# Recognising a helix-and-loop surface on CasB

The surface covered in this study lies on CasB, a subunit of the CRISPR Cascade complex from Actinomycetes. It is formed by a short helix, the loops on either side, and arginines near the N-terminus. A 91-residue minibinder meets it with strands and loops. All structures and binding effects described here are inferred by computation, and none has been observed experimentally.

Target sequence: MSSDSRESRFYWTRHTTGDGRWIRAGDGNGMPPGADLAKLRRGLGREPGDVPEMWRFYTTLNREGNKTAWLAGEHDALALFALHQQSQSRPMHRAGVGLGTAVRALRNFNGDGAQKQSNDRGTPKQDRIEAVDRRFAAAATASSRSELVLHLRGLITQLRGVGQGLDYTALHKDLANWEKPEEASKIRRRWGSQYFVDRTISKPSASSAEEDQK

Starting binder sequence: MKIINLNKLSDKEVEKLFKKYAKFFNKKHIKKMLKIFFDARKKGYSAVLAYAENKGKITAIALYIFPDKDKKHPDVDAYLEPDGELEIYPF

Predicted structure:
Amino acid sequence: MSSDSRESRFYWTRHTTGDGRWIRAGDGNGMPPGADLAKLRRGLGREPGDVPEMWRFYTTLNREGNKTAWLAGEHDALALFALHQQSQSRPMHRAGVGLGTAVRALRNFNGDGAQKQSNDRGTPKQDRIEAVDRRFAAAATASSRSELVLHLRGLITQLRGVGQGLDYTALHKDLANWEKPEEASKIRRRWGSQYFVDRTISKPSASSAEEDQK
Amino acid sequence: MKIINLNKLSDKEVEKLFKKYAKFFNKKHIKKMLKIFFDARKKGYSAVLAYAENKGKITAIALYIFPDKDKKHPDVDAYLEPDGELEIYPF
């Protein structure tokens, strides 16, 4: 019980159950306040700690007061979450949905998984698929956290457009570890494994949520 | 963001530090934040203070208390801006 409350302290977990629903309390719909999201979006492209309005959302400052990779990863994850959640009625934090899984769902949106994949070679759908592949590869081969975040902003804007969520707790860990070469290598393999899974299983719940709700 | 590890400061050094901040913030708010810190220290809790400086002015301070000594993730317990109210954030 107490260890679960520790992990649930990340801002993106305070409003969302692990299975992707809002935690309703009182008279609200449980959604994060728009004012919170606006403050967090100010962190895009800024160094950790440079946006005082974000400080109350940080949970990974250590007791020695050192600005660590964990704080840097949290800063970027908070800002990316706020970008992702903007104007969305469903939670964009989805436990267990890795980045590669989310981008694969983007790749398959409205075309590959639907039906009717007949003779689409050279079509706008195929061009979009190739563009997603390039963007995913650019993110996966980024040489620094800063470069990675630039590519993630683009991918996440597209994920927002189709209502596809992802696991921000996992993304935070990956962002925190990106500057360690052996960890980055493991991360790239995991994202690639998620992205290139040869399965046409009908629905990650995140991608089907838009059809159920609007 | 600049960070001061309060655990390395004596009670007198912390009082001197907060008295310095009282020049930029409401003195009653600084006194309350200092009380929150000393109450936490009596319980054996660790603490850090973050502050922002812009053009020679202190523009924000945040007190982080670690109520569980094994916990590595602090919560902000109090936040203050010069023209704002003292914000206190329970878990």
């Amino acid at each position: 019980m107490s260890s679960d409350s520790r992990e649930s302290r990340f801002y993106w977990t305070r409003h969302t159950t692990g299975d992707g629903r809002w935690i309703r309390a009182g008279d609200g719909n449980g959604m994060p306040p728009g004012a919170d999201l606006a403050k967090l979006r100010r962190g895009l492209g800024r160094e950790p700690g440079d946006v005082p309005e974000m400080w109350r959302f940080y949970t990974t400052l250590n007791r020695e007061g050192n600005k660590t990779a964990w704080l840097a990863g949290e800063h970027d994850a908070l800002a990316l979450f706020a970008l992702h959640q903007q104007s969305q009625s469903r939670p964009m934090h989805r436990a267990g949905v890795g980045l590669g899984t989310a981008v694969r769902a983007l790749r398959n949106f409205n075309g590959d998984g639907a039906q009717k994949q007949s003779n689409d070679r050279g079509t706008p759908k195929q061009d979009r698929i190739e563009a997603v592949d390039r963007r995913f590869a650019a993110a996966a081969t980024a040489s620094s956290r800063s470069e990675l975040v630039l590519h993630l902003r683009g991918l996440i804007t597209q994920l927002r457009g189709v209502g596809q969520g992802l696991d921000y707790t996992a993304l935070h860990k990956d962002l925190a570890n990106w500057e360690k070469p052996e960890e980055a290598s493991k991360i790239r393999r995991r994202w690639g494994s998620q992205y290139f899974v040869d399965r046409t299983i009908s629905k990650p719940s995140a991608s089907s949520a838009e059809e159920d709700q609007k | 963001m600049k960070i001061i590890n309060l655990n390395k400061l004596s009670d007198k050094e912390v009082e001197k530090l907060f008295k310095k901040y009282a020049k930029f913030f409401n003195k009653k708010h600084i006194k309350k934040m200092l009380k929150i810190f000393f109450d936490a220290r009596k319980k054996g809790y660790s603490a850090v203070l973050a502050y922002a400086e812009n053009k020679g002015k202190i523009t924000a301070i945040a007190l982080y208390i670690f109520p569980d000594k094994d916990k590595k993730h602090p919560d902000v317990d109090a936040y203050l801006e010069p023209d704002g109210e003292l914000e206190i954030y329970p878990f």

The target's short helix presents P52, W55 and R56, and the following loop runs from Y58 through L61 and R63 to K67. Each step applies a set of mutations to the reference, the best design so far, which is initially the starting binder. Mutations always refer to binder residues.

## 1. I3H and N7D

I3H with N7D is expected to hurt binding. In the reference, binder I3 rests against target G65 and K67, while binder N7 hydrogen-bonds to the backbone of target R63. The variant cannot be placed reliably, so its contacts are unknown. Histidine may suit the site less than an aliphatic group, and aspartate lacks asparagine's side-chain hydrogen-bond donor.

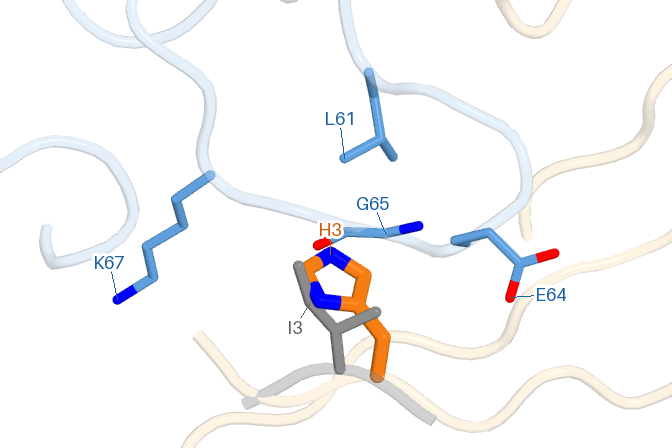
I3H near target L61, E64, G65 and K67, with the old side chain gray, the new one orange and target residues blue. Throughout, dashed lines are the polar contacts of just the one model drawn; the text counts only contacts that most of the models share.

## 2. A50D, P74K and Y89R

Predicted affinity is much lower with A50D, P74K and Y89R. The original residues lie against target W55, T60 and L61, and R56, respectively. No dependable pose emerges, but the chemistry suggests liabilities: a carboxylate crowded against tryptophan, a loop deprived of proline's rigidity, and an arginine facing another arginine.

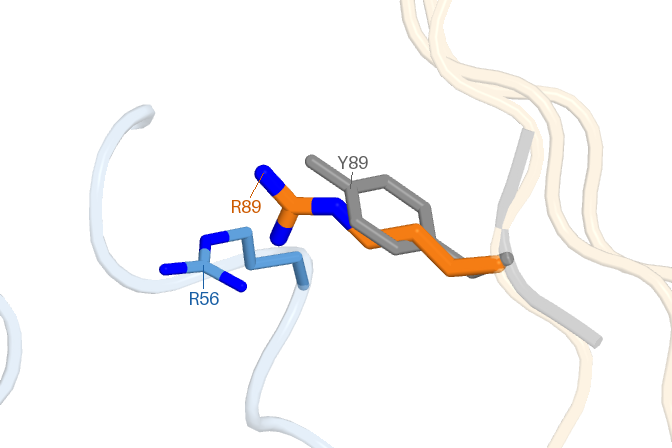
Y89R beside target R56, with the variant overlaid on the earlier design's pose.

## 3. K71E and E87A

Together, K71E and E87A are predicted to be harmless, but bring no gain. Binder K71 sits near the like charges of target R6 and R9. Glutamate removes that repulsion, contacts R6 and keeps the backbone hydrogen bond to target R63. E87A gives up a marginal contact with target R56, and binder Y79 gains a hydrogen bond to the target's P52 backbone. The reference is retained.

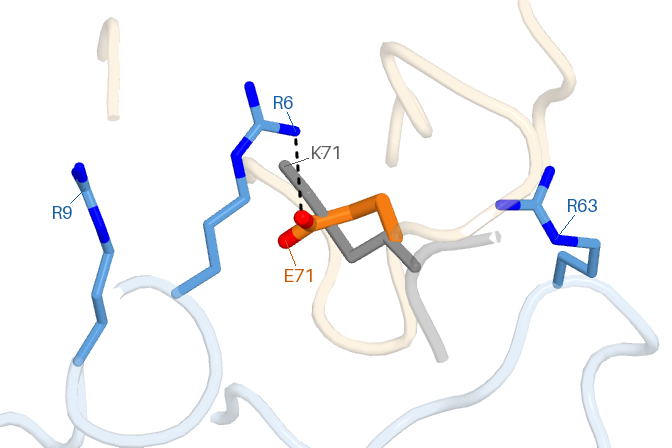
K71E with target R6, R9 and R63.

## 4. M1L and V76A

The modelled interface deteriorates with M1L and V76A. Like methionine, binder L1 fits against target G49, W55, Y58 and K67 and makes backbone hydrogen bonds to G49 and K67. Binder A76 still touches target R56. The contacts do not explain the loss, though shorter side chains may fill these sites less completely.

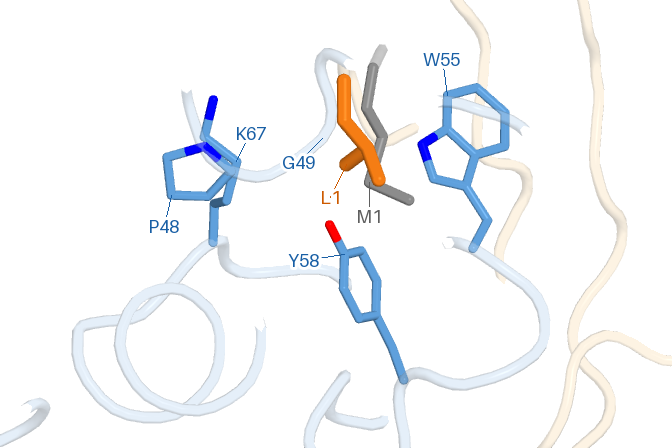
M1L among target P48, G49, W55, Y58 and K67.

## 5. M1I, I3T and N5W

The variant carrying M1I, I3T and N5W is expected to be a far weaker binder. These positions cover target W55 and the loop at E64, G65 and K67, and the variant's placement is uncertain. Branching at position 1, polarity at 3 or bulk at 5 could each disturb the fit.

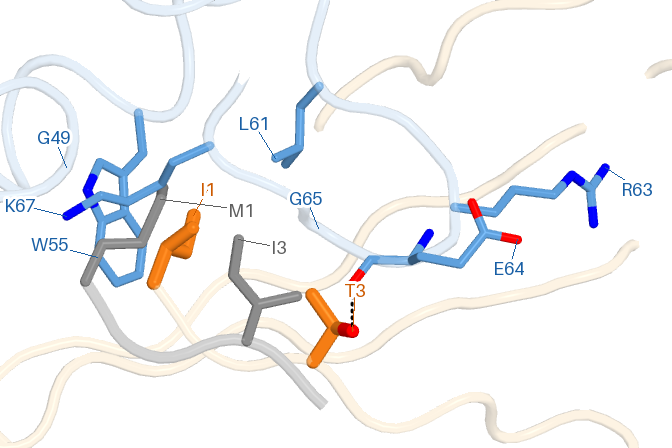
M1I and I3T with target G49, W55, L61, R63, E64, G65 and K67.

## 6. M1K, N5Y and F66Q

M1K, N5Y and F66Q are predicted to be very harmful, leaving no trustworthy pose. Lysine would bring a positive charge near target K67, and tyrosine adds bulk beside target E64. Glutamine removes the binder ring that lies against target N62 and R63, a flat surface of the kind that often suits arginine.

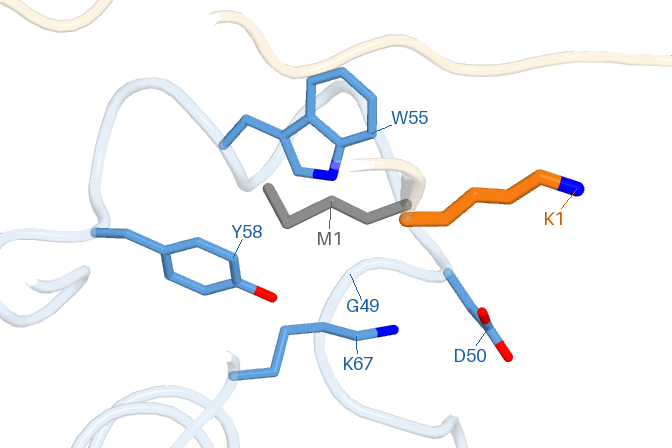
M1K near target G49, D50, W55, Y58 and K67, with the variant overlaid on the earlier design's pose.

## 7. N5Q, F66D and V76Y

Combining N5Q, F66D and V76Y is expected to hurt badly. The new contacts cannot be established. Aspartate might seem a natural partner for target R63, but it cannot supply the broad surface of binder F66. Tyrosine may also crowd target R56 where valine fits, and the longer amide beside target E64 cannot be assessed separately.

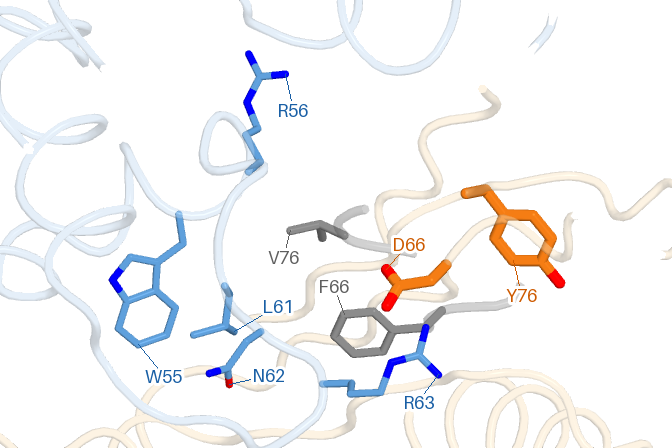
F66D and V76Y near target W55, R56, L61, N62 and R63, with the variant overlaid on the earlier design's pose.

## 8. M1L, Y51R and D75S

With M1L, Y51R and D75S, predicted affinity is lower. Serine forfeits the salt bridge between binder D75 and target R9. Binder L1 loses target Y58 and both backbone hydrogen bonds, although it keeps them in step 4. Binder position 51 only grazes target W55 before and after. Added W55 contacts from binder A60 and Y79 apparently do not compensate.

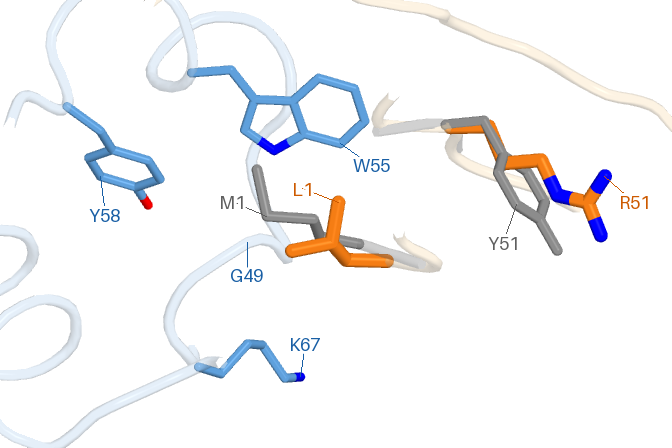
M1L and Y51R with target G49, W55, Y58 and K67.

## 9. N5H and K69Y

N5H and K69Y leave predicted affinity essentially unchanged, and the reference stands. Binder H5 stays against target E64 and adds a hydrogen bond to its backbone, while binder positions 68 and 69 lose their backbone bonds to target R63. Gain and loss may cancel. Position 5 appears able to accommodate a small polar ring.

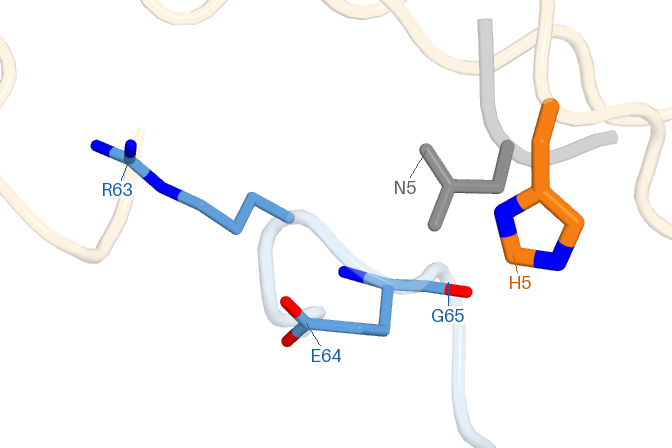
N5H beside target R63, E64 and G65.

## 10. A52V and K71E

The modelled interface deteriorates sharply with A52V and K71E, and no reliable pose remains. Because K71E is tolerated in step 3, suspicion falls on valine, although it is not tested alone. Binder A52 lies directly against target W55, where a branched side chain may find no room.

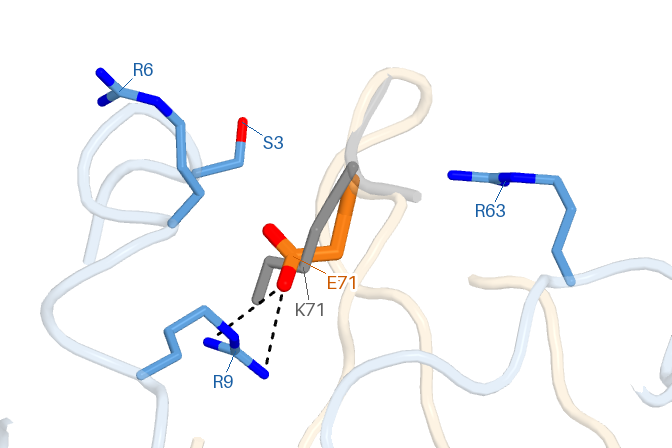
K71E with target S3, R6, R9 and R63.

## 11. M1T and Y89D

M1T plus Y89D is expected to give a much weaker binder. Its position on the target is unresolved. Threonine is probably too short to reach across target W55 and Y58 as methionine does. Aspartate offers target R56 an opposite charge but removes the aromatic ring that lay against it.

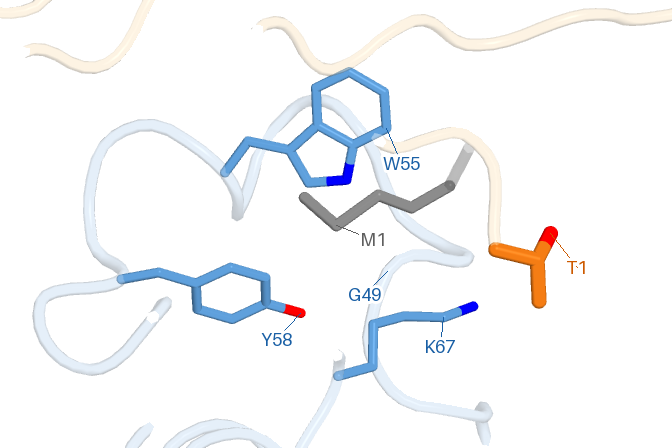
M1T near target G49, W55, Y58 and K67, with the variant overlaid on the earlier design's pose.

## 12. M1Q, P74F and D75G

M1Q, P74F and D75G are predicted to be harmful. Binder Q1 loses target Y58 and its backbone hydrogen bonds. Binder F74 leaves target T60 and L61, leaning on R9 and making a backbone bond with T59, while glycine abolishes the salt bridge to R9. Binder Y79 and E87 gain a contact and a salt bridge, respectively, with target R56, seemingly too little to offset the losses.

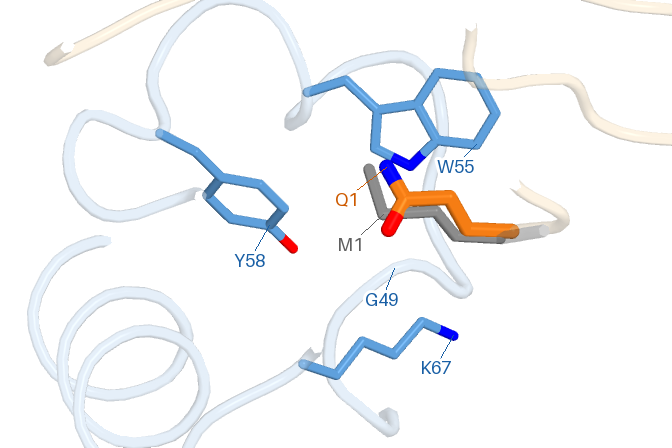
M1Q among target G49, W55, Y58 and K67.

## 13. N5F, A60F and F66M

Predicted affinity is far lower for N5F, A60F and F66M. With the pose in doubt, only the old contacts offer clues. Large rings replace small binder residues against target E64 and P52 and may clash there, while methionine takes away the flat surface beside target N62 and R63.

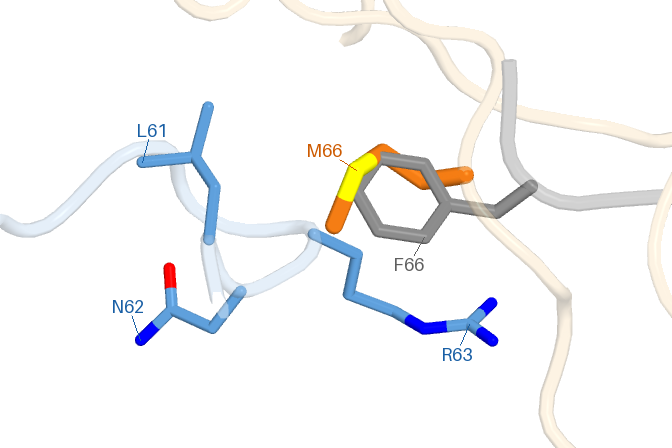
F66M near target L61, N62 and R63, with the variant overlaid on the earlier design's pose.

## 14. I3L and Y51I

The modelled interface improves greatly with I3L and Y51I, and this variant becomes the reference. Binder L3 keeps target G65 but trades K67 for L61. Leucine branches farther from the backbone than isoleucine, which plausibly helps it reach this hydrophobic partner. Binder I51, like tyrosine, only brushes target W55, but binder V76 and Y79 now contact that ring. Either mutation could be responsible.

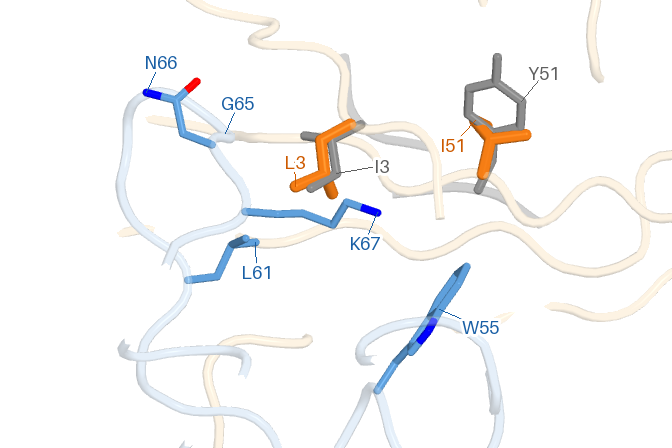
I3L and Y51I with target W55, L61, G65, N66 and K67.

## 15. Y21A and Y89F

Relative to the new reference, Y21A with Y89F is expected to hurt. Binder F89 preserves the contact with target R56, and position 21 makes no lasting target contact in either form. Binder V76 loses target W55, while binder K71 gains a backbone bond to target R63. These shifts explain little; truncating the helical tyrosine may instead weaken the binder's own fold.

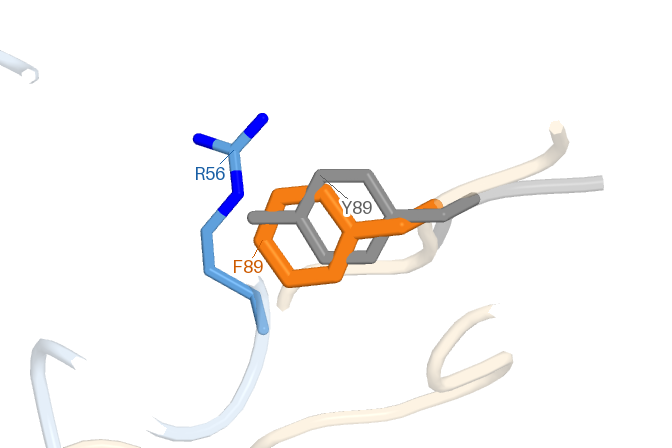
Y89F beside target R56.

## 16. M1I and E81Q

M1I and E81Q yield what is expected to be a weaker binder. Glutamine relieves the like-charge pairing between binder E81 and target E53. However, binder I1 no longer reaches target Y58, and binder V76 loses target W55. Poorer nonpolar coverage may outweigh the electrostatic relief.

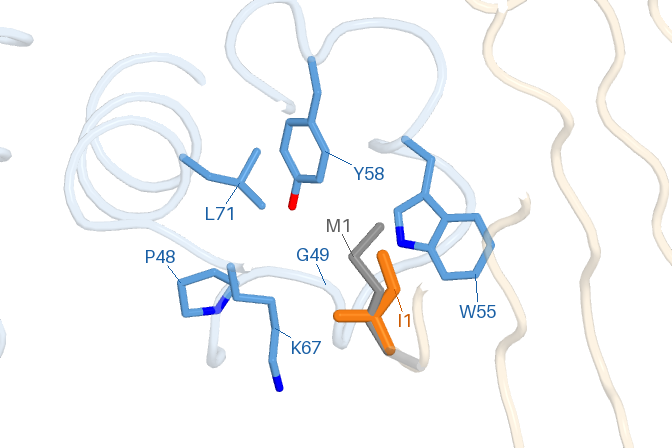
M1I among target P48, G49, W55, Y58, K67 and L71.

## 17. F24H and Y45M

The pair F24H and Y45M is predicted to be neutral. Neither position, one helical and one in a loop, engages the target consistently before or after mutation, which fits the lack of effect. Neither mutation is carried forward.

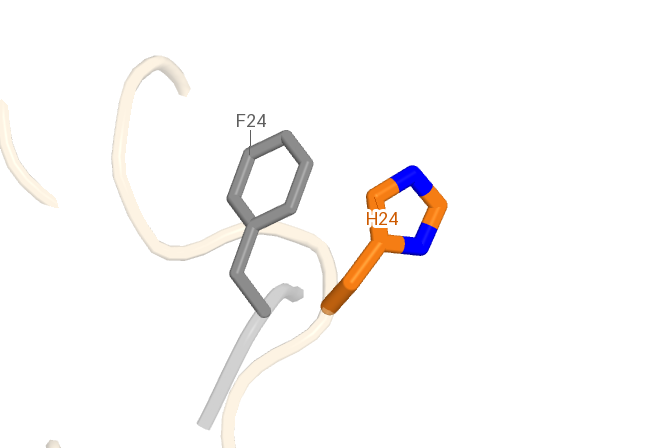
F24H, with no target residue near enough to be drawn.

## 18. A62N, D77T and Y89F

A62N, D77T and Y89F are expected to help, and the variant becomes the reference. Binder N62 keeps alanine's contact with target W55, T77 newly skims target R56, and F89 stays against R56. Binder Y64 gains target W55, P74 gains target T59, and K71 forms a backbone bond to target R63. Meanwhile, binder V76 leaves W55 and R56, and Y79 leaves W55. Repacking around the target helix may explain the gain. Y89F also occurs in the less favorable step 15, and no mutation here is isolated.

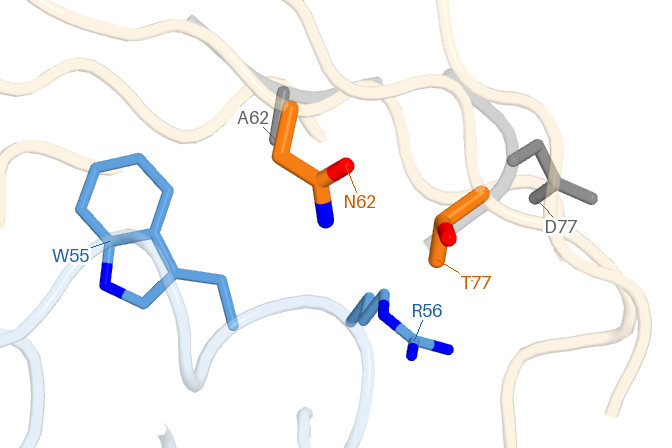
A62N and D77T with target W55 and R56.

## What the CasB surface favors

The best design is that of step 18, carrying I3L, Y51I, A62N, D77T and Y89F. Its interface is modelled with confidence, and its predicted affinity is far higher than at the start.

Final binder sequence: MKLINLNKLSDKEVEKLFKKYAKFFNKKHIKKMLKIFFDARKKGYSAVLAIAENKGKITAINLYIFPDKDKKHPDVTAYLEPDGELEIFPF

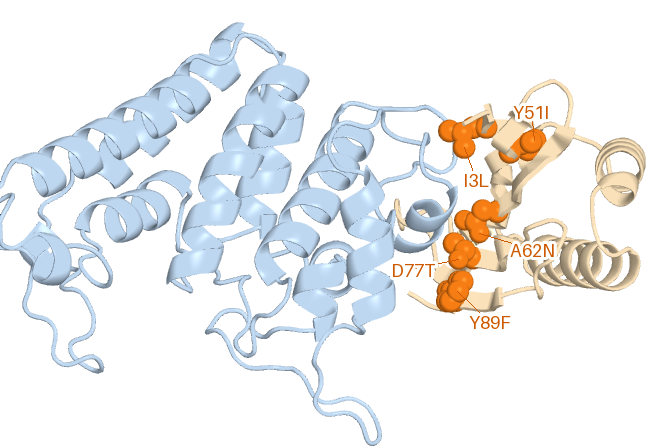
The final complex, with the target pale blue, the binder pale orange and side chains that differ from the start shown as orange spheres.

The predictions favor a close fit around target W55, supplied by binder M1, A50, A52, N62 and Y64. Position 1 appears to suit a long, unbranched, nonpolar side chain that also reaches target Y58; every variant replacing methionine fares worse. Small residues are favored at binder positions 50 and 52, and at 60 against target P52.

Along the target loop, the favored design places binder L3 and V48 against target L61 and G65, and a modest polar residue at position 5 against target E64. Aromatic rings at binder positions 66 and 89 meet target R63 and R56. Binder S46 and the backbones of D68 and K71 hydrogen-bond to target R63.

The predictions argue against crowding the small positions, placing large aromatics at position 5, or exchanging the rings at 66 and 89 for charged or flexible side chains. Removing like-charge pairs brings no predicted gain in the combinations tried. Because mutations always come in groups, these preferences remain inferences about each position.